A tyrosine in a loop of the target, a Helicobacter protein-tyrosine-phosphatase, lay against residues from three separate segments of a 64-residue minibinder.

Target sequence: MKLESTFAHLREQERVKIVFVCLGNICRSPLAEGIANALYKPHANAPKLEFSSAGTSGFHNGDPIDPRSIAIARENGIDIAHYTSKQVSLYAHSDVDLLVAMDRSNYATLIAMGFESDKIALLGDFGLDGAEVPDPYYGGADGFAKVFAMLQSGISNLLASLSYSRSGVWKRL

Starting binder: MSPKERYLLEWYEQARDIAIRSGDPEVWRVQIGQFRQSARQIDDPELRALAYRYAAELEELLRQ

A model of the two together, with the target as the first chain:
Amino acid sequence: MKLESTFAHLREQERVKIVFVCLGNICRSPLAEGIANALYKPHANAPKLEFSSAGTSGFHNGDPIDPRSIAIARENGIDIAHYTSKQVSLYAHSDVDLLVAMDRSNYATLIAMGFESDKIALLGDFGLDGAEVPDPYYGGADGFAKVFAMLQSGISNLLASLSYSRSGVWKRL
Amino acid sequence: MSPKERYLLEWYEQARDIAIRSGDPEVWRVQIGQFRQSARQIDDPELRALAYRYAAELEELLRQ
Repeated sequence: MKLESTFAHLREQERVKIVFVCLGNICRSPLAEGIANALYKPHANAPKLEFSSAGTSGFHNGDPIDPRSIAIARENGIDIAHYTSKQVSLYAHSDVDLLVAMDRSNYATLIAMGFESDKIALLGDFGLDGAEVPDPYYGGADGFAKVFAMLQSGISNLLASLSYSRSGVWKRL
Repeated sequence: MSPKERYLLEWYEQARDIAIRSGDPEVWRVQIGQFRQSARQIDDPELRALAYRYAAELEELLRQ
């Protein structure tokens, strides 16, 4: 699948709404949202990007972010302590332009929930050779550092892919 | 049931329901693979065994 050609039309929009999706919205996707906000630099000749995050499960709805995710984000100058978990839904996310899944289970669940496949990407397809971002919830703190590194790399590539000018010229961030 | 076990159960139930509704063997295989991948990362042997059991239950249902 060629993600750059599939999502090229987003570069022509004035605004692009992106939601990062994992299972619980307490470990991976809140980190992705925080990293995206920290890395993003608005440009007059590129779409305005807006980021959010959600989970395929509602188990943690309203819960605070996992303290280990808060800690790794803070170590990198990123504050996500005030985020709260929410479940993705067609109603609440009807105007989202791009859903970025952390793994293939998230992807399959989004399809089954009725989201259009041409709006869904895997984070790993942005320069990570399709690698899945592992769920660190059940493991130790080392898993969160690995997840952070993968997200930072993948999101950096995602942002670069959307920074083309409206004339279609690739622009380096 | 511990919160970690309840979360794993809810994930299993969601994965099962999604796979059934899909009618697509590839969706089943994705879910089975994810549970096995997660189980390999779980340090608690009882929780790891439960995750492997959920993968096996999904595989049994696919074979039906």

That tyrosine, Tyr138, met binder Lys4 and Leu8 in helix 1, Ile42 in a loop and Leu47 in helix 3. Helix 1 also ran past target Leu23, Phe59 and Ala112, while helix 2 faced target Asp103, Arg104 and Ser105. All structures and outcomes were computed, with effects judged from interface scores rather than experiments.

## Round 1

Glu10Asp, in helix 1, improved predicted binding and gave the new working design. Aspartate kept the contact with target Phe59 and added a hydrogen bond to Ser57, while binder Gln14 gained contacts with target Thr56 and Thr109. The shorter side chain probably positioned its carboxylate better.

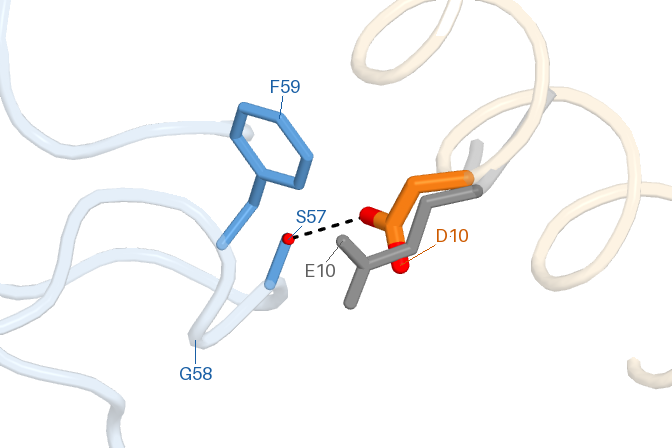
Glu10Asp beside Ser57 and Phe59, with the old side chain gray, the new one orange and target residues blue. These views use one predicted model apiece and draw its polar contacts as dashes; the discussion ignores those that don't recur across predictions.

## Round 2

Arg6Asn left predicted binding essentially unchanged and was not kept. Both residues rested against target Phe59, suggesting that this helix 1 contact did not need a positive charge.

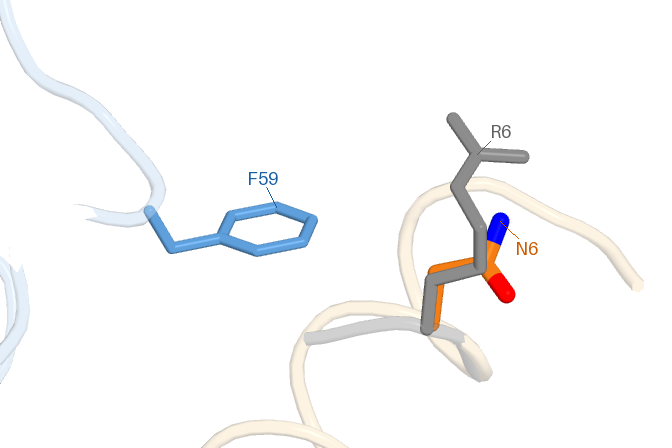
Arg6Asn beside target Phe59.

## Round 3

Lys4Ile, Gln14Glu and Ile18Leu together scored far below the working design and were discarded. The variant could not be placed reliably on the target. Removing the Gln14 amide, which had hydrogen-bonded to target Thr56, may have mattered, but no substitution was isolated.

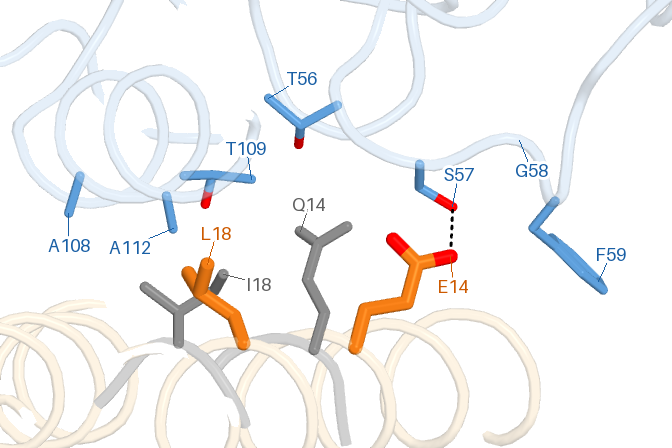
Gln14Glu and Ile18Leu with target Thr56, Thr109 and Ala112.

## Round 4

A variant carrying Tyr7Pro, Glu26Pro and Leu47Gln was expected to be a much weaker binder and was dropped. Its placement was uncertain. Tyr7 had lain against target Leu23, Phe59, His60 and Tyr137 and hydrogen-bonded to the Gly24 backbone; Glu26 had paired with target Arg104, and Leu47 had touched Tyr138. Besides removing those side chains, the changes put two potentially disruptive prolines into helices.

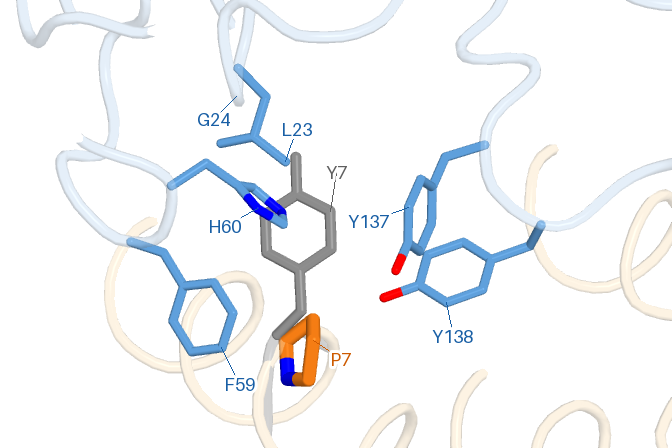
Tyr7Pro laid onto the earlier design's pose, among target Leu23, Gly24, Phe59, His60 and Tyr137.

## Round 5

Ile18Phe was inferior by the score and was rejected. Isoleucine had contacted Ala108, Thr109 and Ala112 on a target helix, whereas phenylalanine met Arg104, Ser105 and Ala108. The binder shifted, perhaps to accommodate the ring, and its Tyr7 lost the bond to target Gly24.

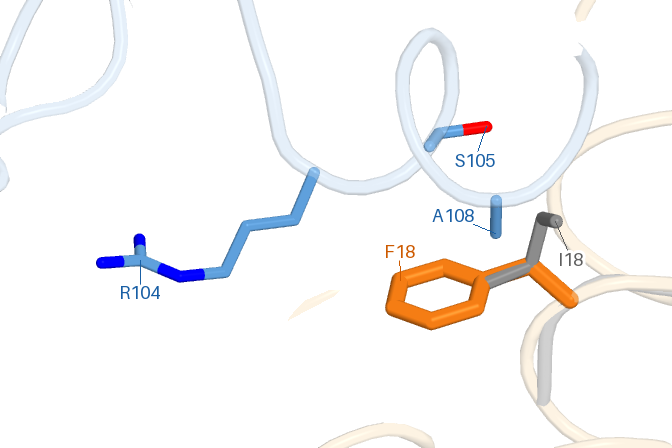
Ile18Phe near target Arg104, Ser105 and Ala108, with the old binder laid onto the new pose.

## Round 6

Gln41Glu, in helix 2, reduced predicted binding and was set aside. Glutamine had grazed target Pro134, Asp135, Tyr138 and Gly139; glutamate brushed only Gly139. Such faint contacts did not explain the result, although repulsion from Asp135 was possible.

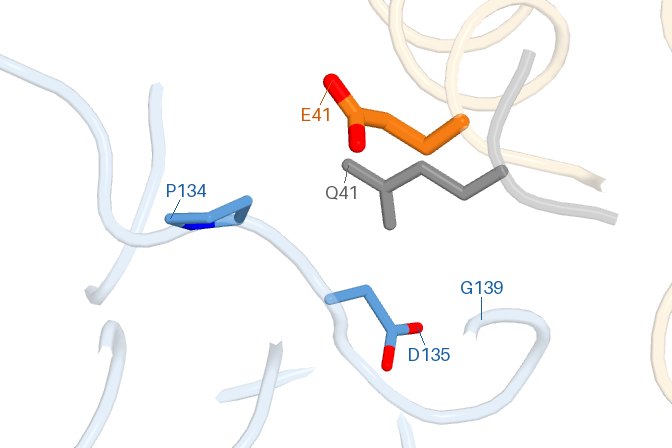
Gln41Glu near target Pro134, Asp135 and Gly139.

## Round 7

Lys4Glu, Val30Ile and Gln34Lys jointly scored above the working design and were carried forward. Glu4 retained a backbone hydrogen bond to target Tyr138, and Ile30 stayed against target Arg104 and Ser105. Position 34 exchanged a hydrogen bond to target Glu132 for a salt bridge with Asp103, despite approaching the target's positive Arg28. That pairing plausibly helped, but its contribution could not be separated.

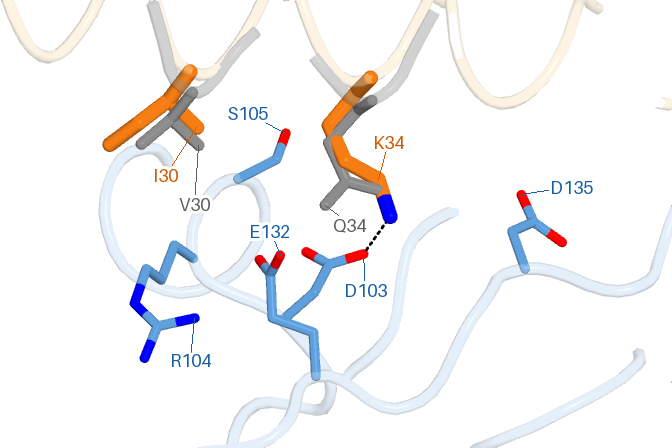
Gln34Lys and Val30Ile with target Asp103, Arg104, Ser105 and Glu132.

## Round 8

With Asp10Ala, Ile30Thr and Lys34Arg, predicted binding was reduced, so the working design stood. Ala10 could not hydrogen-bond to target Ser57, and Thr30 made no consistent contact. Arg34 paired with target Glu132 instead of Asp103 and approached the like-charged Arg104. The binder also shifted, further obscuring which change was responsible.

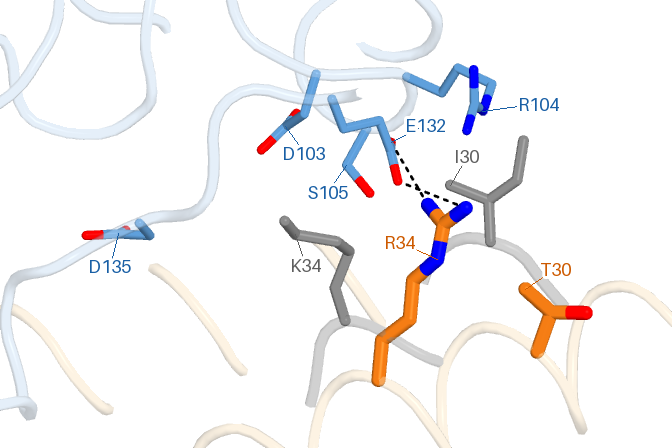
Lys34Arg and Ile30Thr with target Asp103, Arg104 and Glu132.

## Round 9

Trp11Leu scored below the working design and was not retained. Leucine preserved the contact with target Leu23 and reached Tyr138, but binder Tyr7 and Gln14 lost their hydrogen bonds to the target backbone. The bulky indole may have held helix 1 in register.

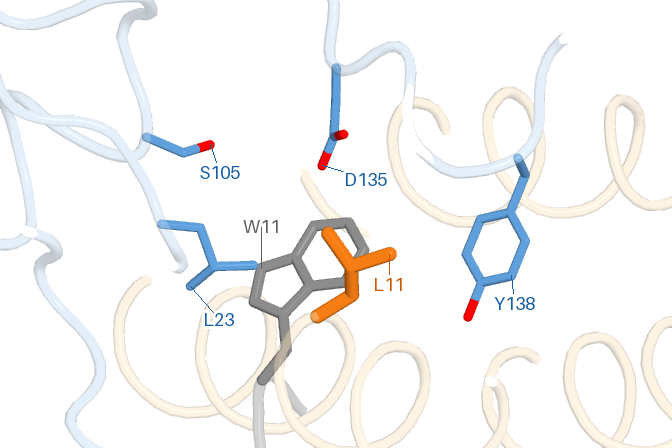
Trp11Leu beside target Leu23 and Tyr138.

## Round 10

Arg6His scored about level with the working design, and arginine stayed. Histidine likewise lay against target Phe59. Binder Gln14 lost some contact with target Thr56, without evident cost.

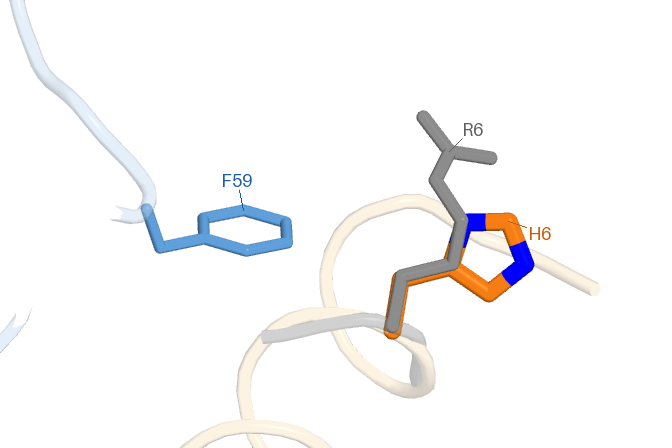
Arg6His beside target Phe59.

## Round 11

The Ile18Val variant was expected to be a stronger binder and became the working design. Valine kept target Thr109 and Ala112 and also touched Ala108, while binder Lys34 no longer sat near target Arg28. Considered alongside phenylalanine, this suggested that a compact hydrophobic group best fitted the target helix.

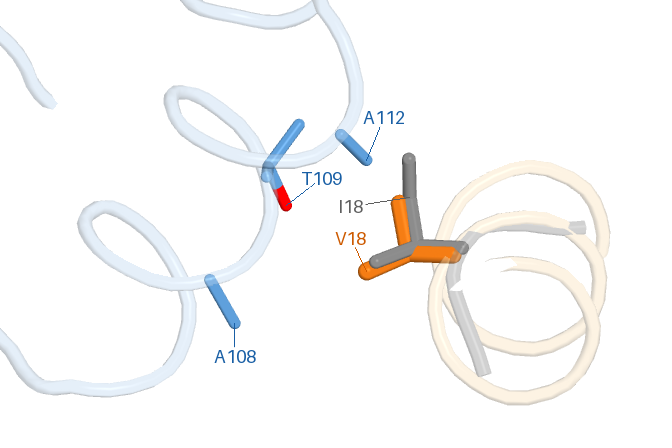
Ile18Val against target Ala108, Thr109 and Ala112.

## Round 12

Combining Trp11Leu, Gln14Asn and Arg21Asn greatly reduced predicted binding, and none was kept. Leu11 still met target Leu23. Asn14, perhaps too short to reach target Thr56, touched Leu23 instead, and position 21 lost its marginal contact with target Ala112. Trp11Leu had already been unfavorable alone, so asparagine could not take all the blame.

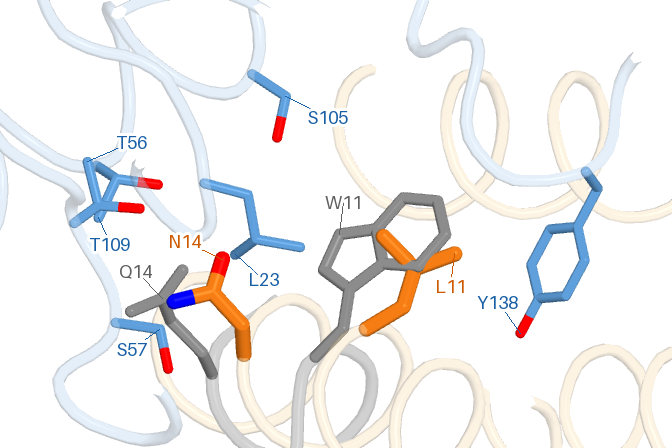
Gln14Asn and Trp11Leu with target Leu23, Thr56 and Thr109.

## Round 13

Glu4Pro made no appreciable difference to the score and was not adopted. The backbone hydrogen bond to target Tyr138 survived, and proline was probably tolerated because it lay near the start of helix 1.

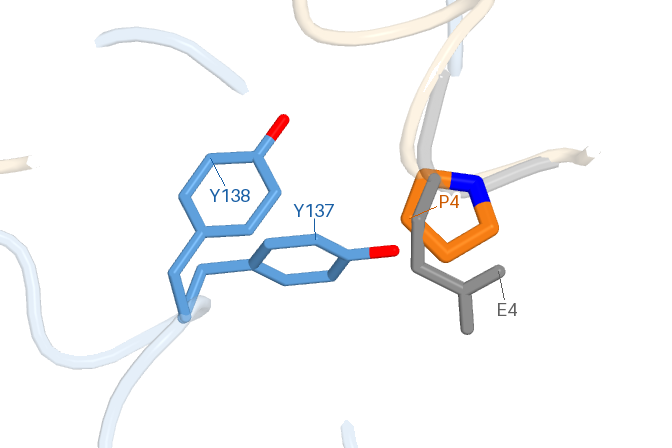
Glu4Pro beside target Tyr137 and Tyr138.

## Round 14

Leu8Gln was far inferior by the score and was discarded. Leucine had made both a packing contact and a backbone hydrogen bond with target Tyr138. Glutamine scarcely reached it, and the binder sat differently, suggesting that the aromatic ring needed a nonpolar partner.

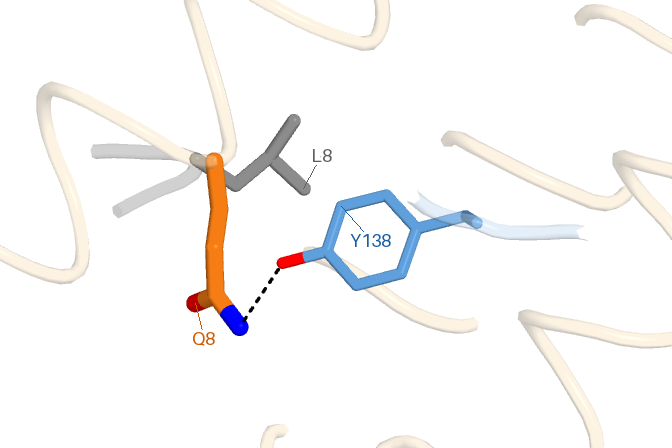
Leu8Gln beside target Tyr138.

## Round 15

Leu8Val reduced predicted binding, so leucine remained. Valine only grazed target Tyr138, and the backbone hydrogen bonds from binder positions 4 and 8 disappeared. Hydrophobicity apparently did not suffice without leucine's reach.

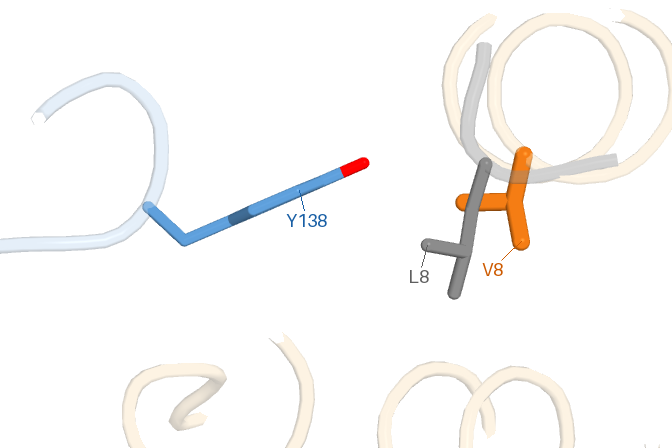
Leu8Val beside target Tyr138.

## Round 16

After Glu4Val, predicted binding was about the same, and glutamate was retained. Valine lay against target Tyr137 and Tyr138, possibly offsetting the loss of backbone hydrogen bonds from binder positions 4 and 8.

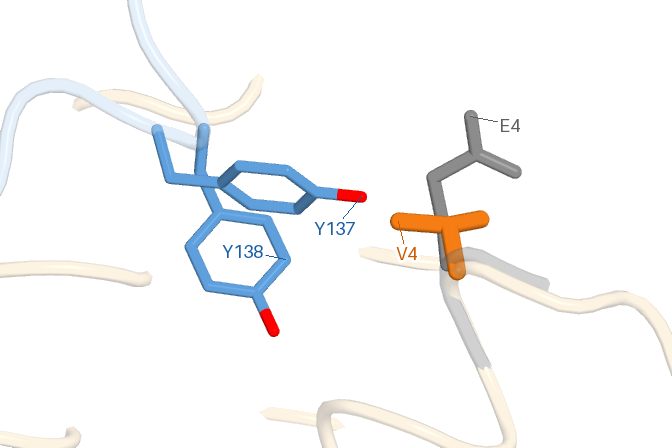
Glu4Val beside target Tyr137 and Tyr138.

## Round 17

Trp11Val, Val18Ser and Lys34Arg together scored far below the working design and were rejected. Val11 still touched target Leu23, but polar Ser18 hardly engaged target Thr109 and Ala112. Arg34 hydrogen-bonded to target Ser105, where lysine had formed salt bridges with Asp103 and Glu132. Any of the three could have contributed.

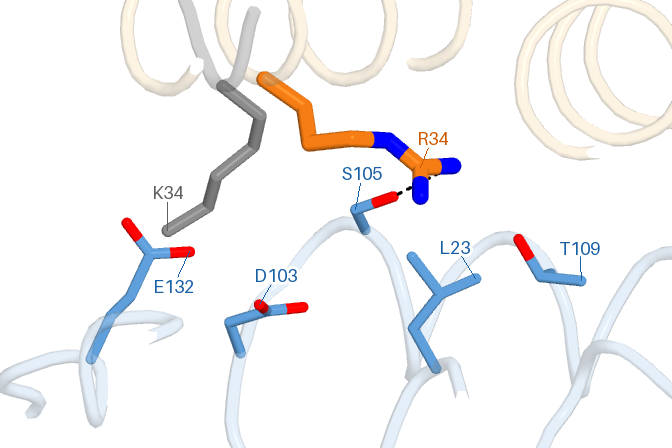
Lys34Arg with target Asp103, Ser105 and Glu132.

## Round 18

Leu8Asn, Ile30Leu and Gln31Lys gave a variant expected to bind much more weakly, which was dropped. No dependable arrangement emerged, so the new contacts were unknown. A polar residue again replaced Leu8, and lysine, replacing a hydrogen-bond partner of target Ser105, might have been repelled by neighboring Arg104.

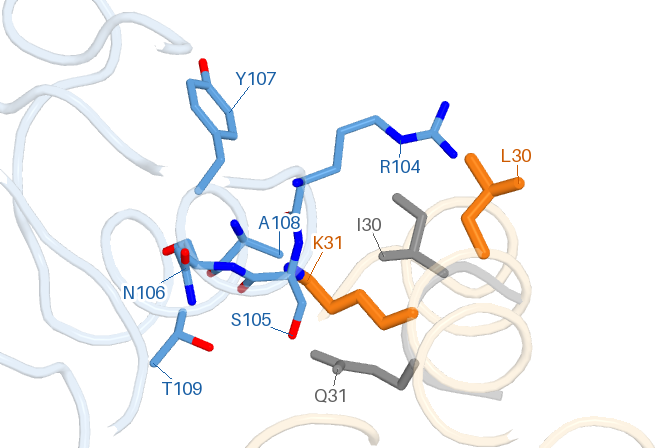
Gln31Lys and Ile30Leu laid onto the earlier design's pose, near target Arg104 and Ser105.

## The final design

The best design came from round 11 and scored far above the start. It carried Lys4Glu, Glu10Asp, Ile18Val, Val30Ile and Gln34Lys, and its interface was predicted with confidence.

Final binder: MSPEERYLLDWYEQARDVAIRSGDPEVWRIQIGKFRQSARQIDDPELRALAYRYAAELEELLRQ

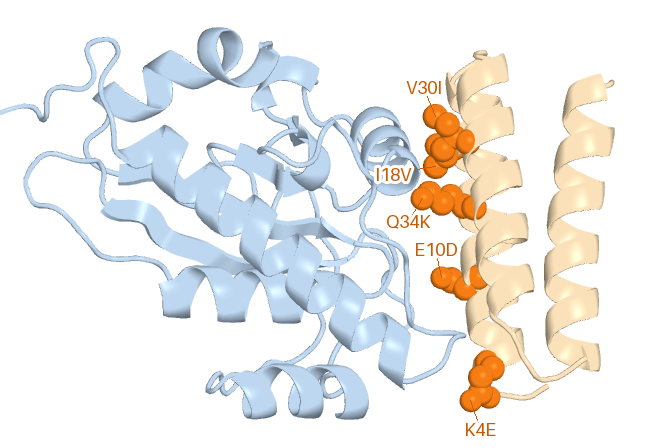
The final complex, with the target pale blue, the binder pale orange and side chains that differ from the start as orange spheres.

The predictions favored an interface carried mainly by helix 1. Single substitutions supported leucine at position 8 against target Tyr138, aspartate at 10 beside Ser57, bulky tryptophan at 11 on Leu23, and compact valine at 18 against Ala108, Thr109 and Ala112. Binder Tyr7, Gln14 and Lys34 supplied hydrogen bonds to target Gly24 and Thr56 and salt bridges to Asp103 and Glu132, although these positions were changed only in combinations. Binder positions 4 and 6 tolerated varied side chains.

The predictions disfavored a polar or shorter residue at binder position 8, a smaller one at 11, an aromatic ring at 18 and a negative charge at 41. Loss of the hydrogen bond between binder Tyr7 and target Gly24 repeatedly accompanied weaker predicted binding.